# Substitutions in a minibinder against a sigma-70 region 4 protein

A helical surface that mixes aromatic side chains with charged ones poses a double problem: a binder has to cover the nonpolar parts without burying polar groups that then lack partners. The target here is an RNA polymerase sigma-70 region 4 domain-containing protein from Clostridium sp. BL8, and the binder is an 87-residue helical miniprotein. All structures and effects on binding are computed, and none has been tested by experiment.

Target sequence: MIVEVELDDVFKSSTDEYTEIEFKMFLNEIKNKRIINEKQSYVLFAKYFNLNTDQEIAYELEISRQAVNKMHRLAIKNIREYLYSSKGVC

Starting binder: SEEEEEEEEEIEEIVSAILEAIAKIMKKNKDGSNATEVVSEIFEVLRKKVKGLSSSTIARIASRLAQKLGSALAALVRFLIDALLEQ

Predicted starting complex, target first:
Amino acid sequence: MIVEVELDDVFKSSTDEYTEIEFKMFLNEIKNKRIINEKQSYVLFAKYFNLNTDQEIAYELEISRQAVNKMHRLAIKNIREYLYSSKGVC
Amino acid sequence: SEEEEEEEEEIEEIVSAILEAIAKIMKKNKDGSNATEVVSEIFEVLRKKVKGLSSSTIARIASRLAQKLGSALAALVRFLIDALLEQ
Repeated sequence: MIVEVELDDVFKSSTDEYTEIEFKMFLNEIKNKRIINEKQSYVLFAKYFNLNTDQEIAYELEISRQAVNKMHRLAIKNIREYLYSSKGVC
Repeated sequence: SEEEEEEEEEIEEIVSAILEAIAKIMKKNKDGSNATEVVSEIFEVLRKKVKGLSSSTIARIASRLAQKLGSALAALVRFLIDALLEQ
């Protein structure tokens, strides 16, 4: 028997704030491992958690929207490779 | 159509399985013990459950997950789905 109310309770706002902290810590760890750089870390947090558009991020960082997109894609690629390497992926 | 309804039922089964697994991971690590381990474990759940599915089907699963999750966890899942789909 699956209790949907219990799952919804686990994902409520108080647990959600914990998740944001976990993600920030993750980004900091992979930045320290040089998987991503400081600007890439900023772009990822802004894009996924602040729901900023590429244009808004570009304005803040004083770069082109295309450069933000490139930073985003490269960061994602590097993180994908990192996550796969922890499981021995071919 | 009847085929679309059957596909939706399969997607809901996958979504429920993913939600259950994520909830277990979050309960195990509720005191913020290891952020990288949490992210990696959720990534592996997502990867395993969507293996062999098209990117469009995976996007539908991601959308359904976002409807059930709080905003931060939905953001994390969306981030990890993007990593799964990145070429």

Each step makes several substitutions in the current lead, initially the starting binder, and is compared with it. Residues belong to the binder unless assigned to the target.

## Step 1

Gly70 to Phe, Ala72 to Leu and Ala75 to Val are predicted to be severely damaging. Phe70 finds no lasting contact, and Val75 moves from target Phe49 to target Phe23 and Tyr48. Leu72 keeps alanine's neighbors, but the backbone of residues 71–73 stops hydrogen bonding to target Asp16. Added bulk may push the start of helix 4 away.

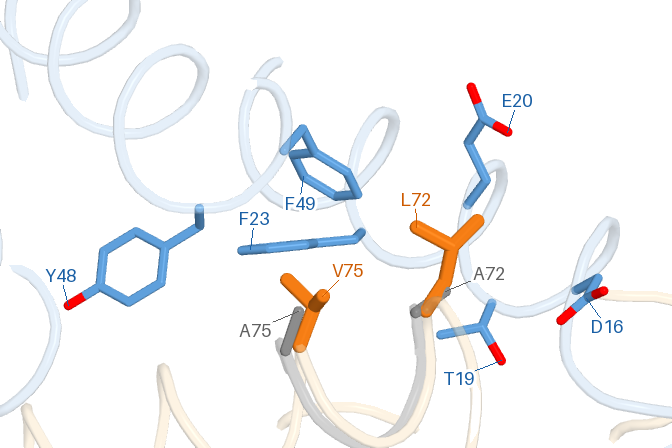
Ala72 to Leu and Ala75 to Val near target Asp16, Phe23, Tyr48 and Phe49, with old side chains gray, new ones orange and target residues blue. These views use one predicted model apiece and draw its polar contacts as dashes; the discussion ignores those that don't recur across predictions.

## Step 2

With Glu20 to Ala, Phe43 to Leu and Ala72 to Val, computed binding falls sharply. Ala20 only grazes the target, and Leu43 still meets target Leu83 and Tyr84. Val72 and Leu73 lose their backbone hydrogen bonds to target Asp16, again suggesting little room at position 72.

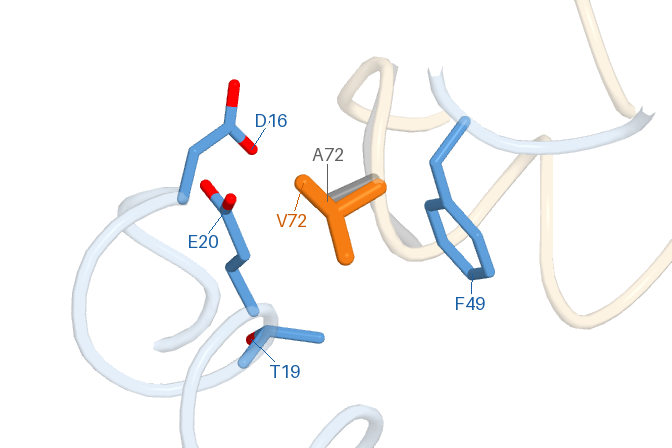
Ala72 to Val beside target Asp16, Thr19, Glu20 and Phe49.

## Step 3

Ile22 to Tyr, Ala23 to Met and Phe79 to Tyr are strongly disfavored by the calculation, which yields no reliable complex. Ile22 and Ala23 originally touch target Phe11 and Val10, respectively, while Phe79 sits among target Phe23, Phe26, Leu44, Tyr48, Ile76 and Ile79. A hydroxyl could be costly in that nonpolar pocket, but the cause is unresolved.

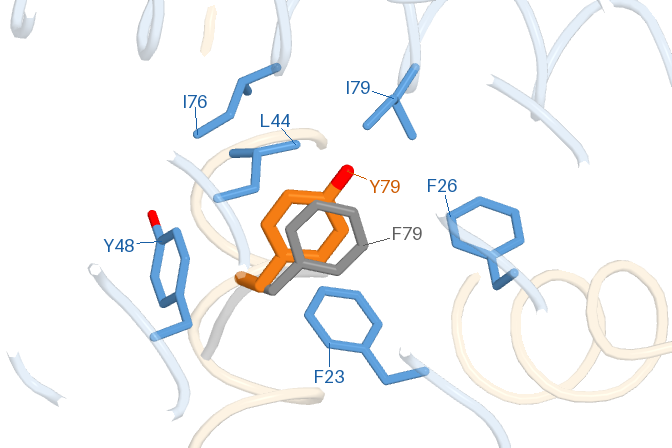
Phe79 to Tyr among target Phe23, Phe26, Leu44, Tyr48, Ile76 and Ile79.

## Step 4

Ile22 to Leu, Lys30 to Tyr and Ser40 to Thr are predicted to be neutral. Leu22 preserves the contact with target Phe11, and Thr40 stays marginal. Tyr30 trades a backbone hydrogen bond to target Tyr18 for contact with that residue and target Thr15, perhaps an even exchange. The starting binder remains the current lead.

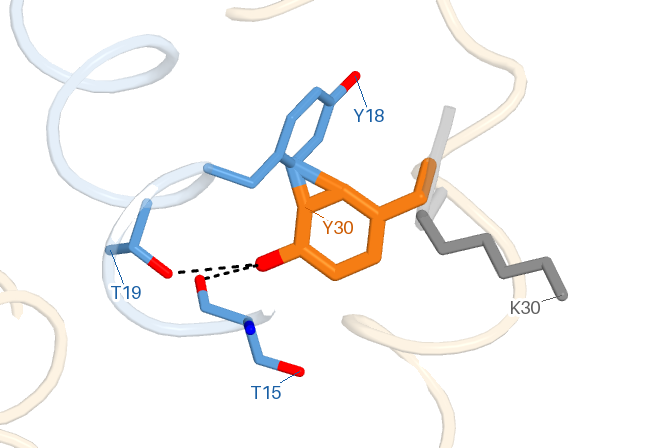
Lys30 to Tyr near target Thr15, Tyr18 and Thr19.

## Step 5

Gly70 to Ser, Ala83 to Thr and Glu86 to Ala are predicted to be beneficial. Unlike the loosely placed glycine, Ser70 touches target Phe11 and hydrogen bonds to target Asp16, while Ser71 gives up its side-chain bond there. Thr83 extends to target Ile76 and Ile79. Ala86 loses the salt bridge to target Arg73 but retains a backbone hydrogen bond to target Arg80. The new contacts may outweigh these losses, and all three substitutions carry forward.

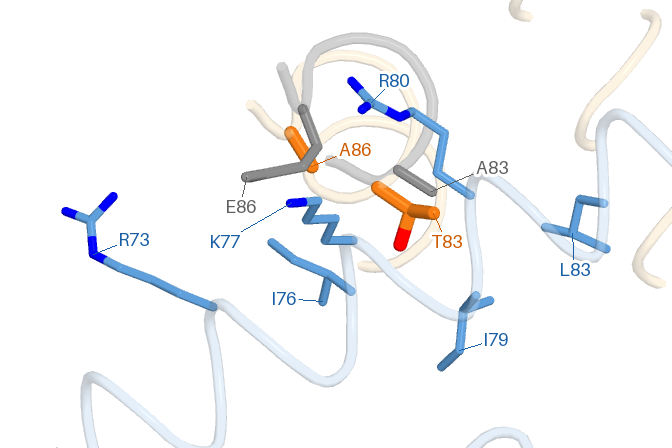
Glu86 to Ala and Ala83 to Thr near target Arg73, Ile76, Ile79 and Arg80.

## Step 6

A design carrying Lys27 to Tyr, Asn34 to Arg and Val39 to Trp is predicted to bind far more weakly. Tyr27 reaches target Val5, and Arg34 finds no stable partner. Trp39 adds target Glu22 and Phe23 to valine's contact with target Phe26, but Thr36 and Leu76 lose their contacts with these phenylalanines. The indole may displace its own neighbors.

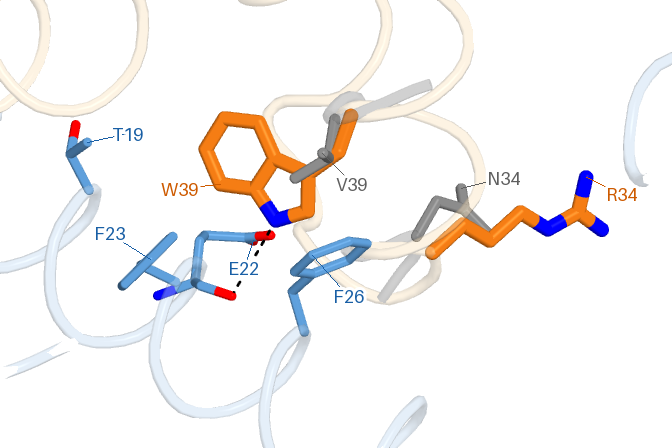
Val39 to Trp and Asn34 to Arg near target Glu22, Phe23 and Phe26.

## Step 7

Lys68 to Leu, Leu69 to Ala and Leu84 to Arg are predicted to be highly deleterious, leaving the binder's placement uncertain. Of the original side chains, only Leu69 has a firm contact, with target Phe11. Shortening it could remove a nonpolar support, though any of the changes might instead disturb the fold.

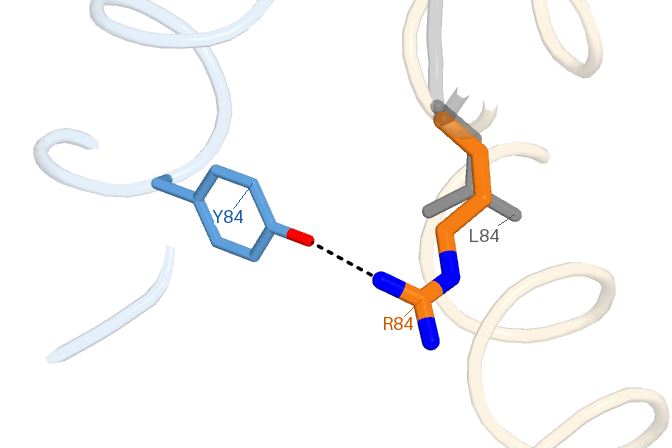
Leu84 to Arg beside target Tyr84.

## Step 8

Computed binding goes down with Leu69 to Gln, Ala86 to Arg and Gln87 to His. Arg86 exchanges contact with target Ile76 for a hydrogen bond to target His72, and His87 remains peripheral. Gln69 and Leu19 both lose target Phe11, consistent with that ring preferring a sizable nonpolar neighbor.

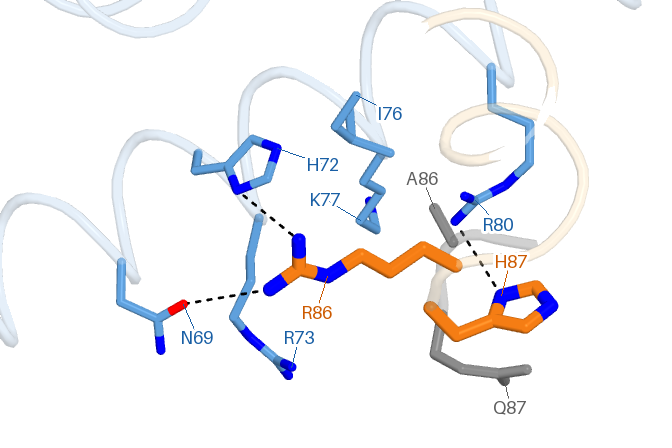
Ala86 to Arg and Gln87 to His near target His72, Arg73, Ile76 and Arg80.

## Step 9

The calculation heavily disfavors Val38 to Tyr, Ala72 to His and Thr83 to His. Yet Tyr38 gains contact with target Tyr18 and Glu22, His72 hydrogen bonds to target Asp16 and Glu20, and His83 keeps threonine's neighbors. Thr36 loses target Phe26 and Ala86 loses target Ile76. The contacts explain the large drop poorly, although crowding at 72 would fit the earlier variants.

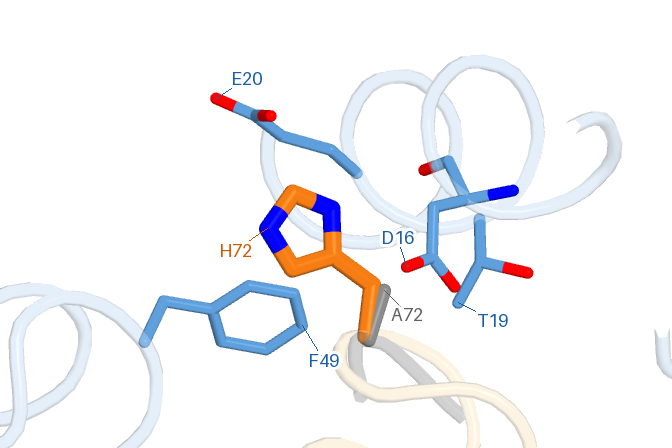
Ala72 to His beside target Asp16, Thr19, Glu20 and Phe49.

## Step 10

Lys30 to Met, Thr36 to Gln and Asp82 to Tyr are predicted to be deleterious. Position 30 remains marginal. Gln36 hydrogen bonds to target Lys33 and Tyr82 but leaves target Phe26. Tyr82 of the binder turns toward target His72 and Ile76, giving up aspartate's hydrogen bond to target Tyr48. The new contacts may be poor replacements for those with the aromatic rings.

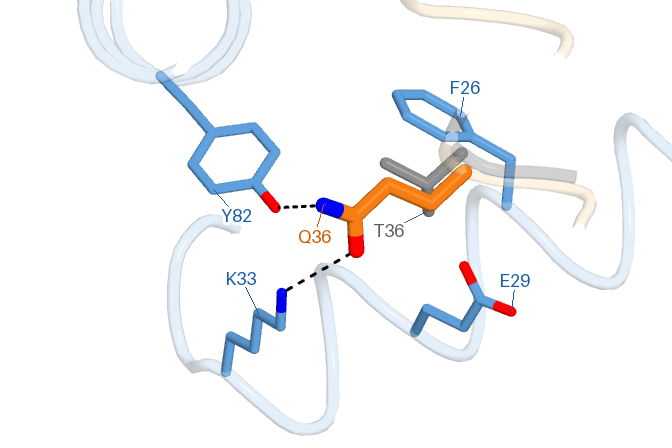
Thr36 to Gln near target Phe26, Glu29, Lys33 and Tyr82.

## Step 11

With Glu37 to Lys, Ser70 to Lys and Leu76 to Ala, the design is predicted to bind more weakly. Position 37 hardly engages the target in either form. Lys70 lies along target Phe11, Lys12 and Asp16 without serine's hydrogen bond, although Ser71 regains one. Ala76 only brushes target Phe23, so losing leucine may leave a nonpolar gap.

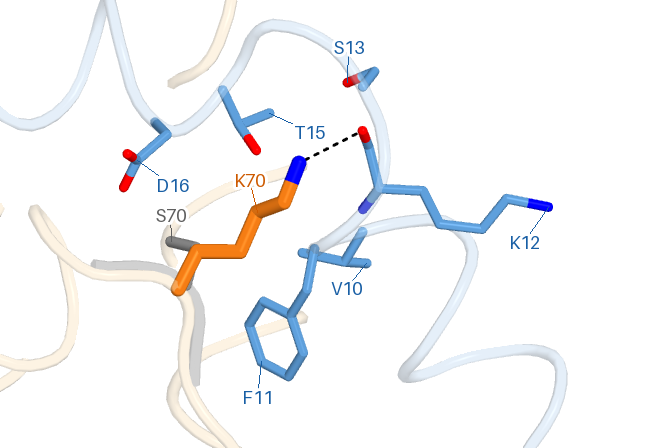
Ser70 to Lys beside target Phe11, Lys12 and Asp16.

## Step 12

Ala23 to Leu, Arg47 to Leu and Ala86 to Glu lower computed binding. Leu23 gains firmer contact with target Leu7 and Phe11, and Leu47 still meets target Tyr84. Glu86 reaches target Lys77 without recovering the salt bridge to target Arg73. These contacts offer no clear reason for the decline.

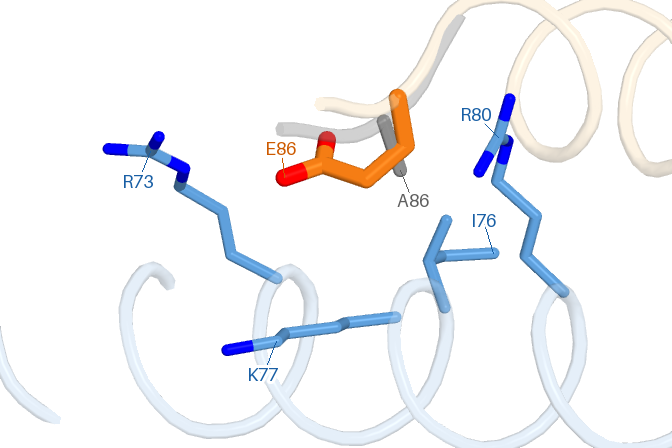
Ala86 to Glu near target Arg73, Ile76, Lys77 and Arg80.

## Step 13

Asn29 to Tyr, Thr36 to Lys and Phe43 to Tyr are predicted to be damaging. Tyr29 gains a backbone hydrogen bond to target Tyr18. Lys36 loses target Phe26 and the hydrogen bond to target Glu29, while Tyr43 and Arg47 lose target Tyr84. As with glutamine, a long polar side chain at 36 seems to fit less well than compact threonine.

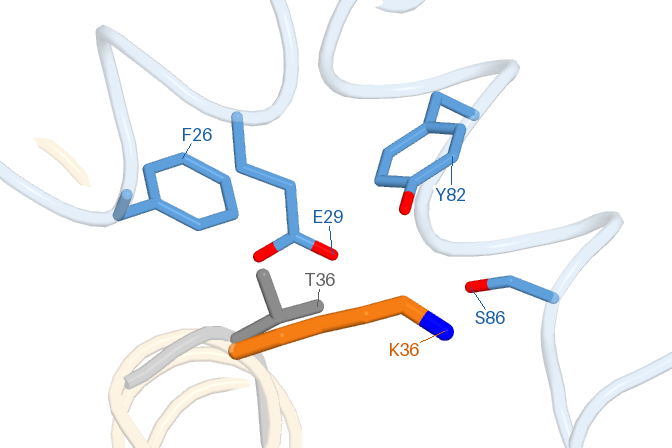
Thr36 to Lys near target Phe26, Glu29 and Tyr82.

## Step 14

Val38 to Ile, Arg78 to Tyr and Thr83 to Ala are predicted to be tolerated, with little net change. Ile38 meets target Glu22 more firmly, while Tyr78 loosens from target Tyr48. Ala83 gives up target Ile76 and Ile79 but forms a backbone hydrogen bond to target Arg80, so threonine appears dispensable. The step 5 design remains the current lead.

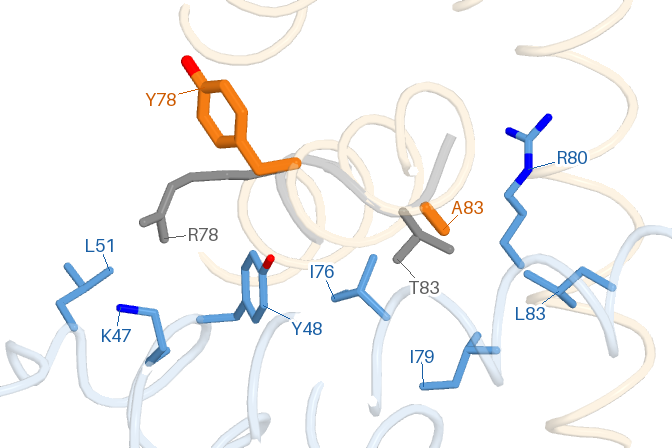
Thr83 to Ala and Arg78 to Tyr near target Tyr48, Ile76, Ile79 and Arg80.

## Step 15

Computed binding goes up with Met26 to Leu, Phe79 to Ile and Thr83 to Ala. The binder shifts, and position 26 moves from target Val10 to target Thr15 and Tyr18. Ile79 keeps target Phe23, Tyr48 and Ile79 but releases target Phe26 and Leu44, and Ala83 hydrogen bonds through its backbone to target Arg80.

Ala72 gains target Tyr18 and Leu73 gains target Thr15, while Ser70 and Thr36 lose their hydrogen bonds to target Asp16 and Glu29. The smaller side chains may let helix 4 settle differently, though no substitution is isolated. This becomes the current lead.

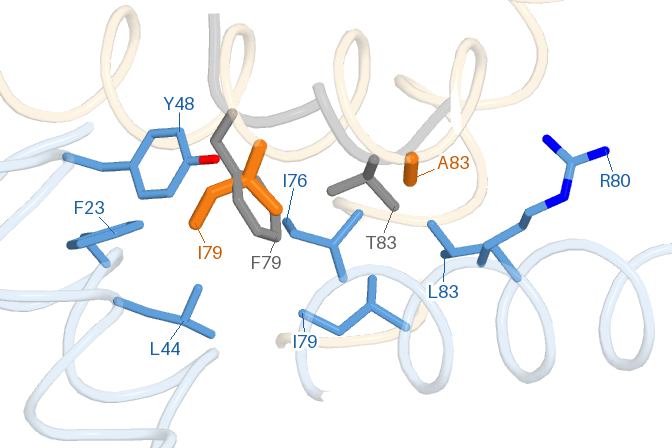
Phe79 to Ile and Thr83 to Ala near target Phe23, Leu44, Tyr48, Ile79 and Arg80.

## Step 16

Ala35 to Glu, Arg78 to Met and Ala86 to Ser leave computed binding essentially unchanged. Glu35 spreads across target Glu22, Met25, Phe26 and Glu29, where charge repulsion may offset the added contact. Met78 still touches target Tyr48, and Ser86 keeps the backbone bond to target Arg80. None is carried forward.

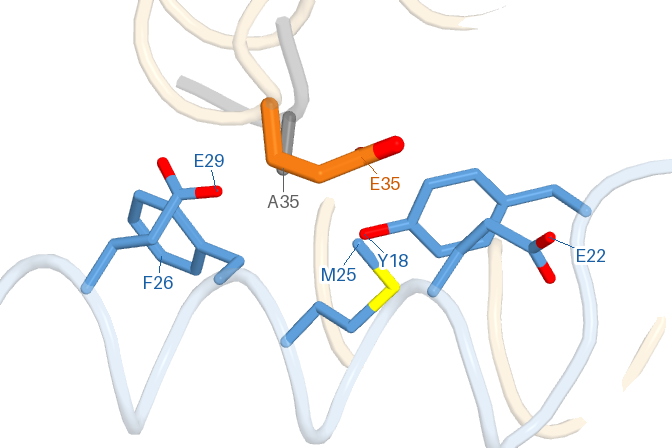
Ala35 to Glu near target Glu22, Met25, Phe26 and Glu29.

## Step 17

Arg47 to Phe, Leu76 to Met and Ala83 to Gly are predicted to be very damaging. Phe47 keeps target Tyr84 and adds target Val89. Met76 retains target Phe23 and Phe26 but loses target Tyr18, as do Leu26 and Ala72. Gly83 loses the backbone bond to target Arg80, and its flexibility may loosen the end of helix 4.

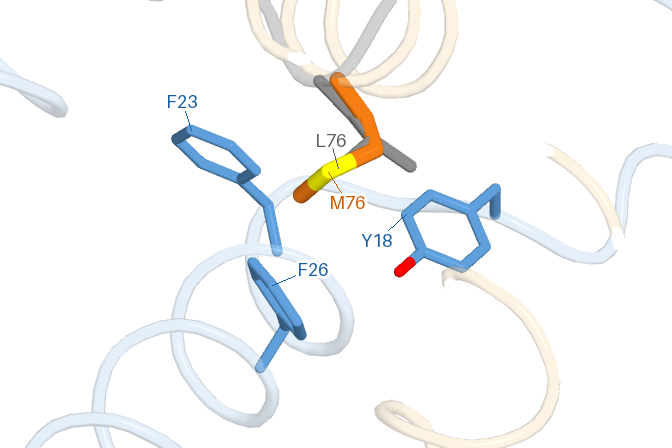
Leu76 to Met beside target Tyr18, Phe23 and Phe26.

## The resulting design

The best design by prediction comes from step 15 and has a confidently modeled interface. It differs from the start by Met26 to Leu, Gly70 to Ser, Phe79 to Ile and Glu86 to Ala.

Final binder: SEEEEEEEEEIEEIVSAILEAIAKILKKNKDGSNATEVVSEIFEVLRKKVKGLSSSTIARIASRLAQKLSSALAALVRILIDALLAQ

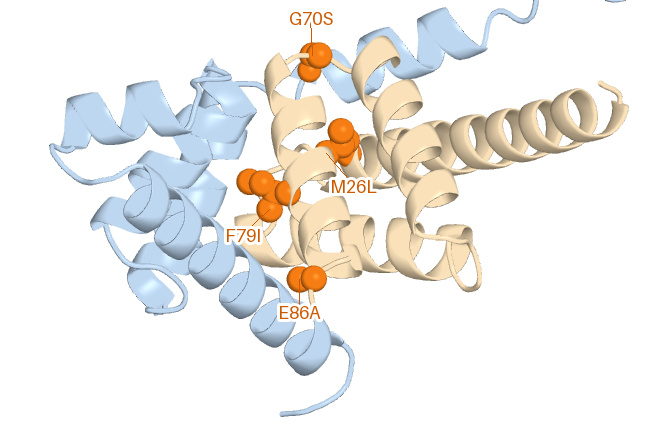
The final complex, with the target pale blue, the binder pale orange and side chains that differ from the start as orange spheres.

## What this target wants

Because substitutions come in groups, these preferences are inferences. The predictions favor compact nonpolar side chains on helix 4: Ala72, Leu73, Ala75, Leu76 and Ile79 cover target Thr15, Tyr18, Phe23, Tyr48 and Phe49. Leu26 adds to the cover of target Tyr18, and Leu19 meets target Phe11. On helix 2, Thr36 and Val39 suit target Phe26, while Phe43 and Arg47 lie against target Tyr84.

The hydrogen bonds that remain join Asp82 to target Tyr48 and the backbone at 83, 84 and 86 to target Arg80. Small residues suit 70 and 86, alanine or threonine suits 83, and 78 tolerates variety.

The predictions argue against enlarging 39 or 72, long polar side chains at 36, tyrosine at 79, glycine at 83, and replacing Leu69 or Leu76. They favor a close fit around the target's aromatic rings over simply adding contacts or hydrogen bonds.